The target was a glutathione S-transferase N-terminal domain-containing protein from Burkholderiales.

Target sequence: MKLHWSPRSPFVRKVMVCAYETGVADRFECVRTPVAMDTPNLSLLRDNPLSKLPTLVLDDGSALFDSSVICEYLDTLHGGAPLFPANGSERFRALQQQAFADGLLDIYLLWRQERNKPPAQQRAQWLAAFSVKSDRFARRI

Starting minibinder sequence: MTLEEFLLEIQKAAKKHNNIFLEFVAYELMDMLKEGGLSKDSPVYIAFKKAKKENPKYKKYVDLD

All structures and binding changes came from a model that predicted and judged each variant's interface, not from measurement.

The first design carried F21L, in the binder's second helix, and predicted affinity fell sharply. Phe21 had nestled among target residues Lys14, Cys71, Phe84 and Gln98. The leucine variant could not be placed reliably, but the pocket may have needed the broad, flat ring. The starting sequence remained the working design.

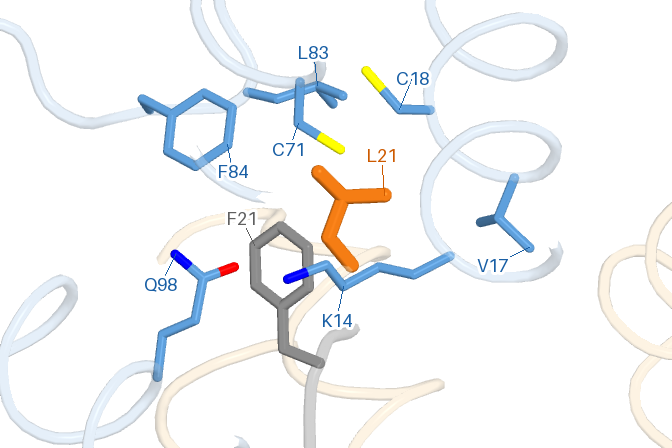
F21L, with the old side chain in gray, the new in orange, and target residues including Lys14, Phe84 and Gln98 in blue. Only one of the repeated predictions is pictured each time, with dashes for its possible hydrogen bonds; the description keeps to bonds found in a majority of the models.

Next door, I20V left predicted affinity essentially unchanged and was not kept. Valine, one carbon smaller, still met the target's Glu21 and Leu83 but no longer reached Cys18, suggesting that this contact was dispensable.

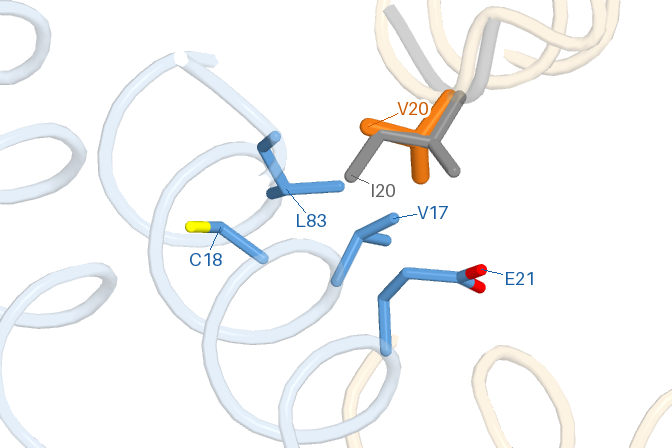
I20V beside target Val17, Cys18, Glu21 and Leu83.

L64E, in the binder's C-terminal loop, made no appreciable difference to predicted affinity and was set aside. Leucine had rested against target Pro7, whereas glutamate found no lasting partner, so that contact probably contributed little.

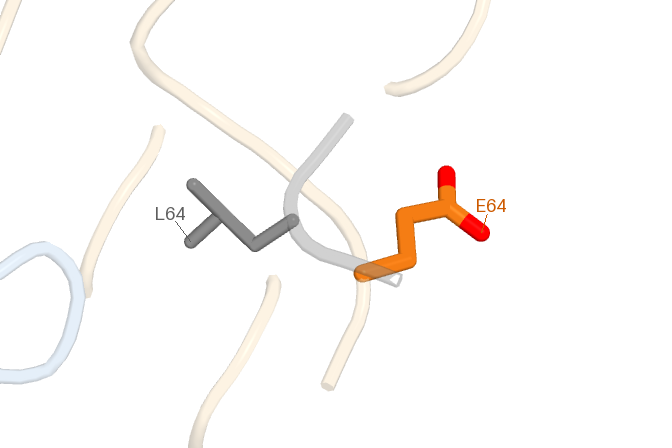
L64E, with the old binder overlaid on the new pose and no target residue close enough to draw.

With F24I, in the second helix, predicted affinity fell. Phenylalanine had lain against target Arg13, Lys14 and Val17. The isoleucine complex was too uncertain to reveal what replaced those contacts, and the mutation was dropped.

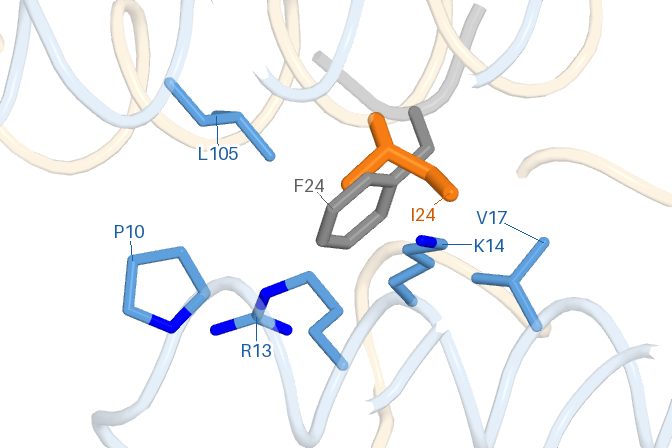
F24I among target Pro10, Arg13, Lys14, Val17 and Leu105.

F21Y lowered predicted affinity and was also discarded. No dependable binding mode emerged, although one plausible cost was burying a hydroxyl group where the plain ring had met target Cys71 and Phe84.

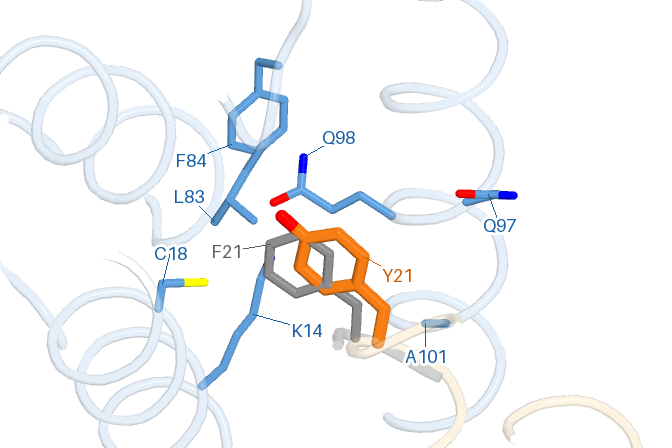
F21Y with surrounding target residues, including Lys14, Phe84 and Gln98.

Predicted affinity rose with F24T, which became the working design. Threonine kept the contacts with target Arg13 and Lys14 and gave up Val17. Elsewhere, binder Met1 gained backbone hydrogen bonds to target Ser131, while binder His17 and Asn19 lost their hydrogen bonds to target Gln97. A side chain smaller than phenylalanine or isoleucine may have let the binder settle differently.

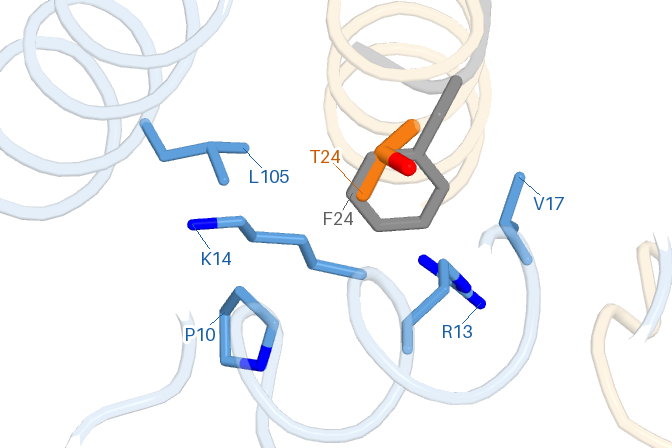
F24T near target Arg13, Lys14, Val17 and Leu105.

The pair E9R/D63E raised predicted affinity and was carried forward. In the first helix, Glu9 had leaned on target Ala138, whereas arginine only grazed Ala138 and Ile141. Loop position 63 had no persistent target contact before or after. The contacts did not explain the gain, and neither mutation could be credited alone.

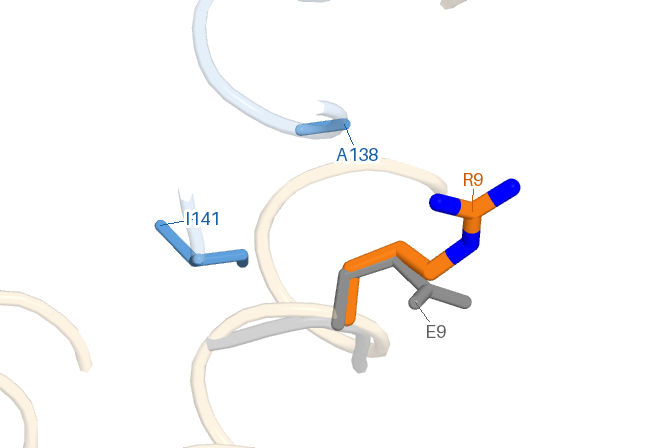
E9R beside target Ala138 and Ile141.

When M1S/I10L was introduced, predicted affinity fell, and the pair was dropped. Binder Met1 had touched target Ser134 and Ala138 and made backbone hydrogen bonds to Ser131 and Asp135; serine held none of these. In the first helix, Leu10 preserved isoleucine's contact with target Ile141. Release of the N-terminus seemed the likelier cause, though it was not tested separately.

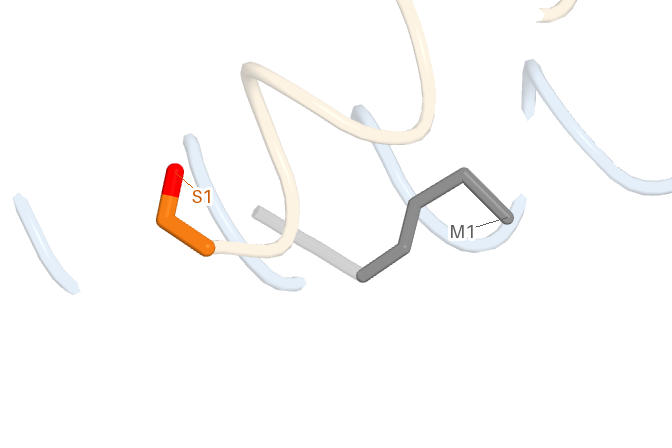
M1S, with the old binder superimposed on the new pose and no target residue within drawing range.

M1S/F21S brought a steep fall in predicted affinity and was rejected. The N-terminus again let go. Binder Ser21 touched target Gln98 and Ala101 and hydrogen-bonded to Asp102, but lacked the ring's contacts with Lys14 and Phe84. A polar bond was probably a poor exchange for aromatic packing, though both mutations may have contributed.

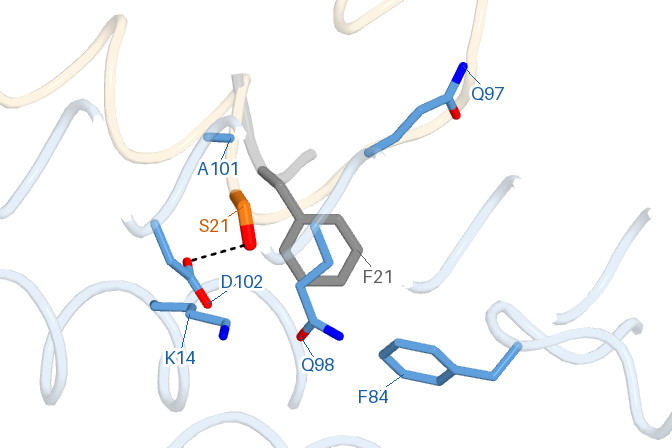
F21S among target Lys14, Phe84, Gln98, Ala101 and Asp102.

Predicted affinity dropped heavily with M32A, so methionine stayed. From the second helix, its long, flexible side chain had reached target Tyr108, Leu109, Trp111 and Arg112. Alanine retained only Trp111, presumably leaving much of this hydrophobic surface uncovered. Binder Met1 also lost its bonds to target Ser131.

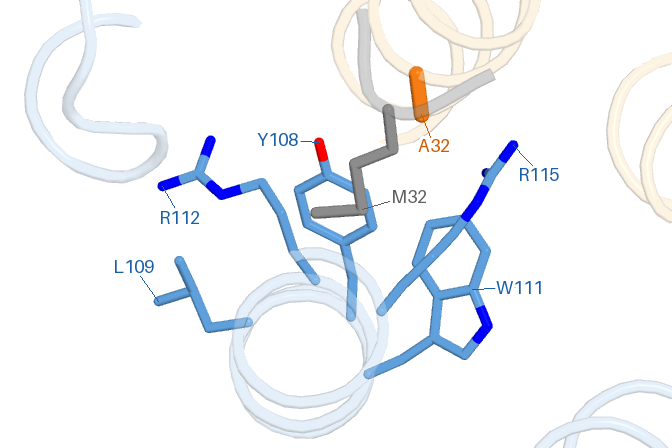
M32A facing target Tyr108, Leu109, Trp111, Arg112 and Arg115.

Q11L, in the first helix, increased predicted affinity and joined the working design. Neither residue engaged the target consistently, so the contacts offered no explanation. Leucine favors helices and might have steadied the binder's own fold.

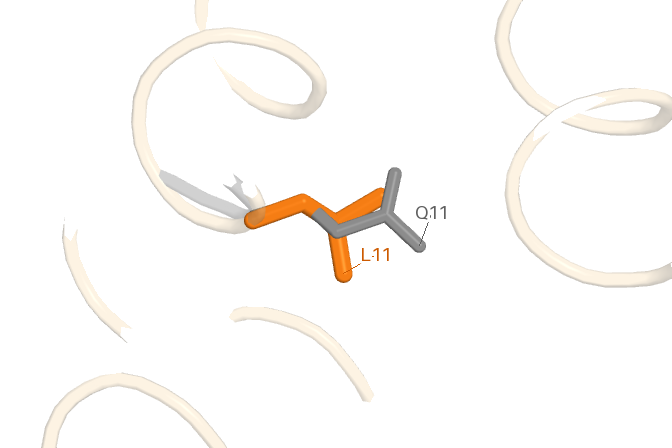
Q11L, with no target residue near enough to show.

The design bearing F21M showed a large fall in predicted affinity and was abandoned. Methionine kept the contacts with target Lys14, Phe84 and Gln98 and even added Cys18, while binder Met1 lost target Ser134 and binder Leu3 lost target Tyr108. Reaching the same neighbors was apparently no substitute for the shape and rigidity of a ring.

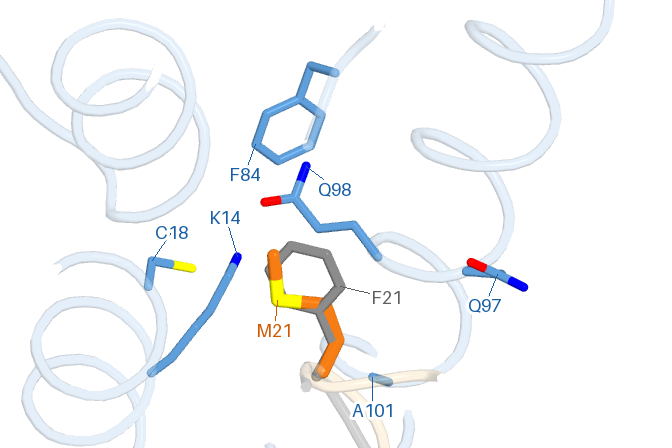
F21M amid target residues including Lys14, Cys18, Phe84 and Gln98.

With E23K/T24V, both in the second helix, predicted affinity rose, giving a new working design. Binder Glu23 had sat near the like-charged target Glu21; lysine formed a salt bridge with it instead. Valine, similar to threonine in size but nonpolar, kept target Arg13 and Lys14 and added Val17 and Leu105. The C-terminal loop also rearranged, with binder Tyr58 gaining a hydrogen bond to target Glu21. Charge pairing and hydrophobic fit could both have helped, but their shares were not separable.

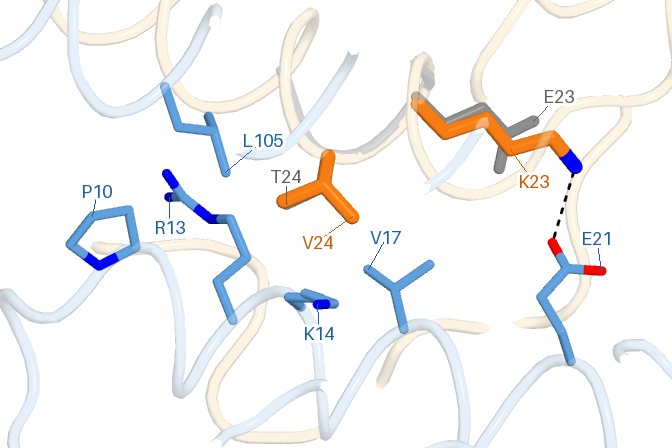
E23K/T24V with target Arg13, Lys14, Val17, Glu21 and Leu105.

E35R/L64I sent predicted affinity far down and was not retained. In the second helix, Glu35 had formed salt bridges with target Arg112 and Arg115; arginine lost both and lay near another positive charge, target Arg8. Binder Ile64 kept target Pro7 and added Trp5 and Arg13. The charge reversal was the more plausible cause, though it was not isolated.

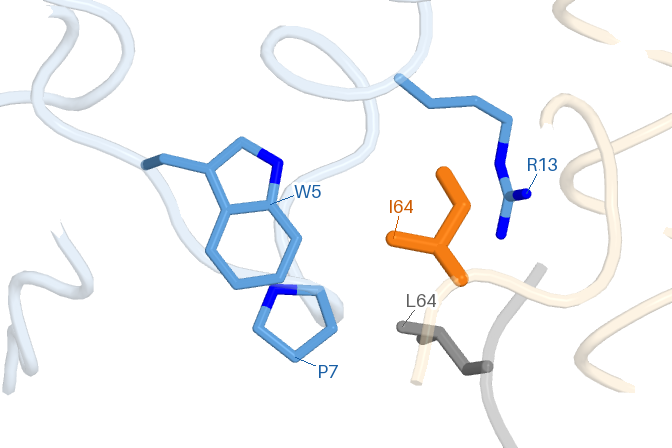
L64I beside target Trp5, Pro7 and Arg13.

A fall in predicted affinity followed K59E, and lysine was kept. This loop residue had lain against target Tyr20, whereas glutamate made no stable contact. Binder Tyr58 also lost its packing against target Tyr20 and Glu21, suggesting that the lysine helped seat the surrounding loop.

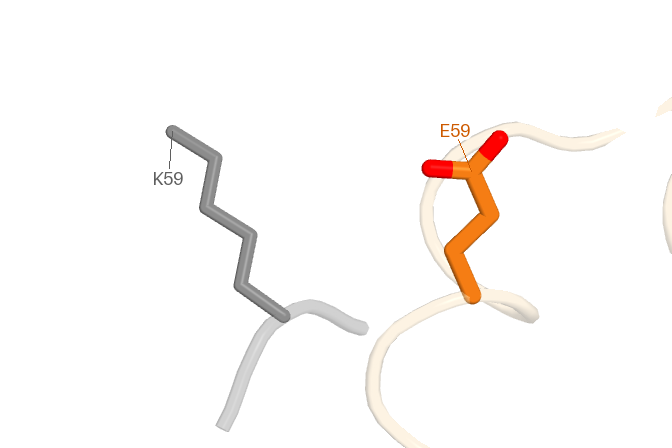
K59E, with the old binder laid over the new pose and no target residue close enough to appear.

Predicted affinity fell markedly for E35I/Y61K, which was discarded. Binder Ile35 could not form the salt bridges to target Arg112 and Arg115 and found no other steady partner. Loop residue Lys61 met target Trp5, Met16 and Cys30, as tyrosine had. The lost bridges, the new charge on a nonpolar patch, or both could have been responsible.

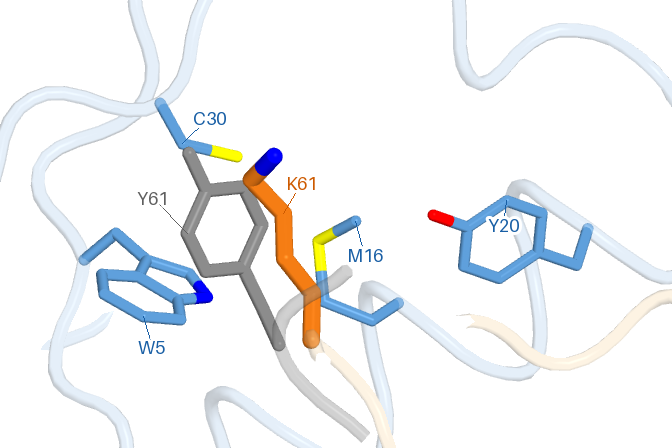
Y61K near target Trp5, Met16, Tyr20 and Cys30.

E28W/K60W reduced predicted affinity, leaving the working design unchanged. In the second helix, Trp28 added contacts with target Tyr108 and Leu109 and a hydrogen bond to the backbone of Arg8, but forfeited glutamate's salt bridge to Arg13. In the loop, Trp60 rested against target Tyr20 in place of a backbone hydrogen bond. The extra packing seemingly failed to repay the lost polar interactions, although neither mutation was tested alone.

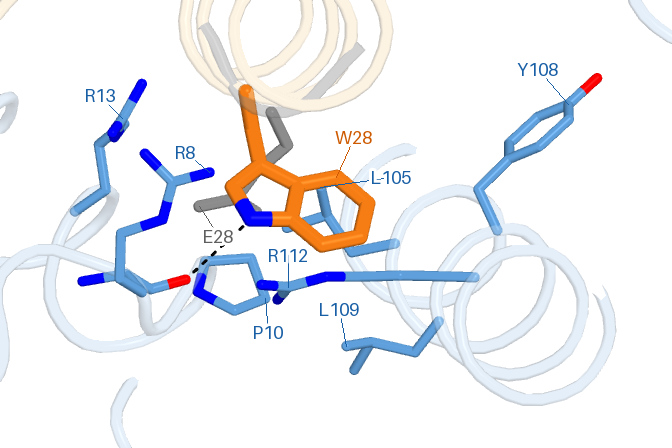
E28W with target residues including Arg8, Arg13, Leu105, Tyr108 and Leu109.

The best design overall carried E9R/Q11L/E23K/F24V/D63E relative to the start. Its predicted affinity was far higher, and its interface was modelled with confidence.

Final sequence: MTLEEFLLRILKAAKKHNNIFLKVVAYELMDMLKEGGLSKDSPVYIAFKKAKKENPKYKKYVELD

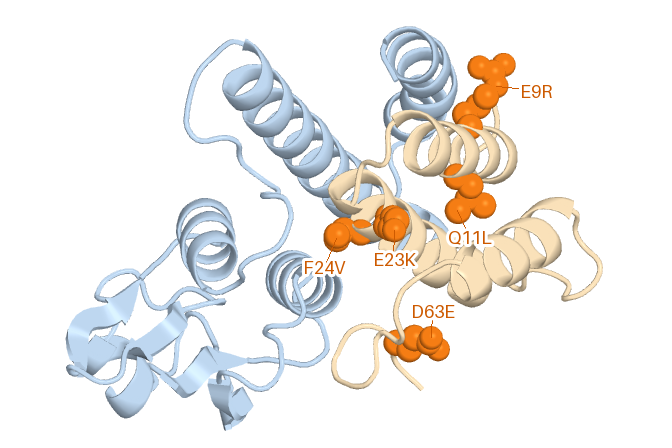
The whole final complex, with the target in pale blue, the binder in pale orange and the side chains that differ from the start as orange spheres.

The predictions favored a binder anchored by its second helix, with Phe21 between target Lys14, Phe84 and Gln98, and the long, nonpolar Met32 against target Tyr108, Leu109 and Trp111. Leucine, methionine and tyrosine at binder position 21 were each disfavored, as was alanine at 32. Position 24 did best with a small, branched residue, either threonine or, alongside Lys23, valine.

Around this core, the favored designs matched the target's charges: binder Lys23 faced target Glu21, binder Glu28 faced target Arg13, and binder Glu35 faced target Arg112 and Arg115. They also kept binder Met1 near target Ser131. These preferences rested on paired mutations, whereas a single mutation supported keeping binder Lys59 against target Tyr20. Overall, the predictions argued against shrinking the hydrophobic anchors, placing glutamate at 59, or trading the acids at 28 and 35 for hydrophobic or positive side chains.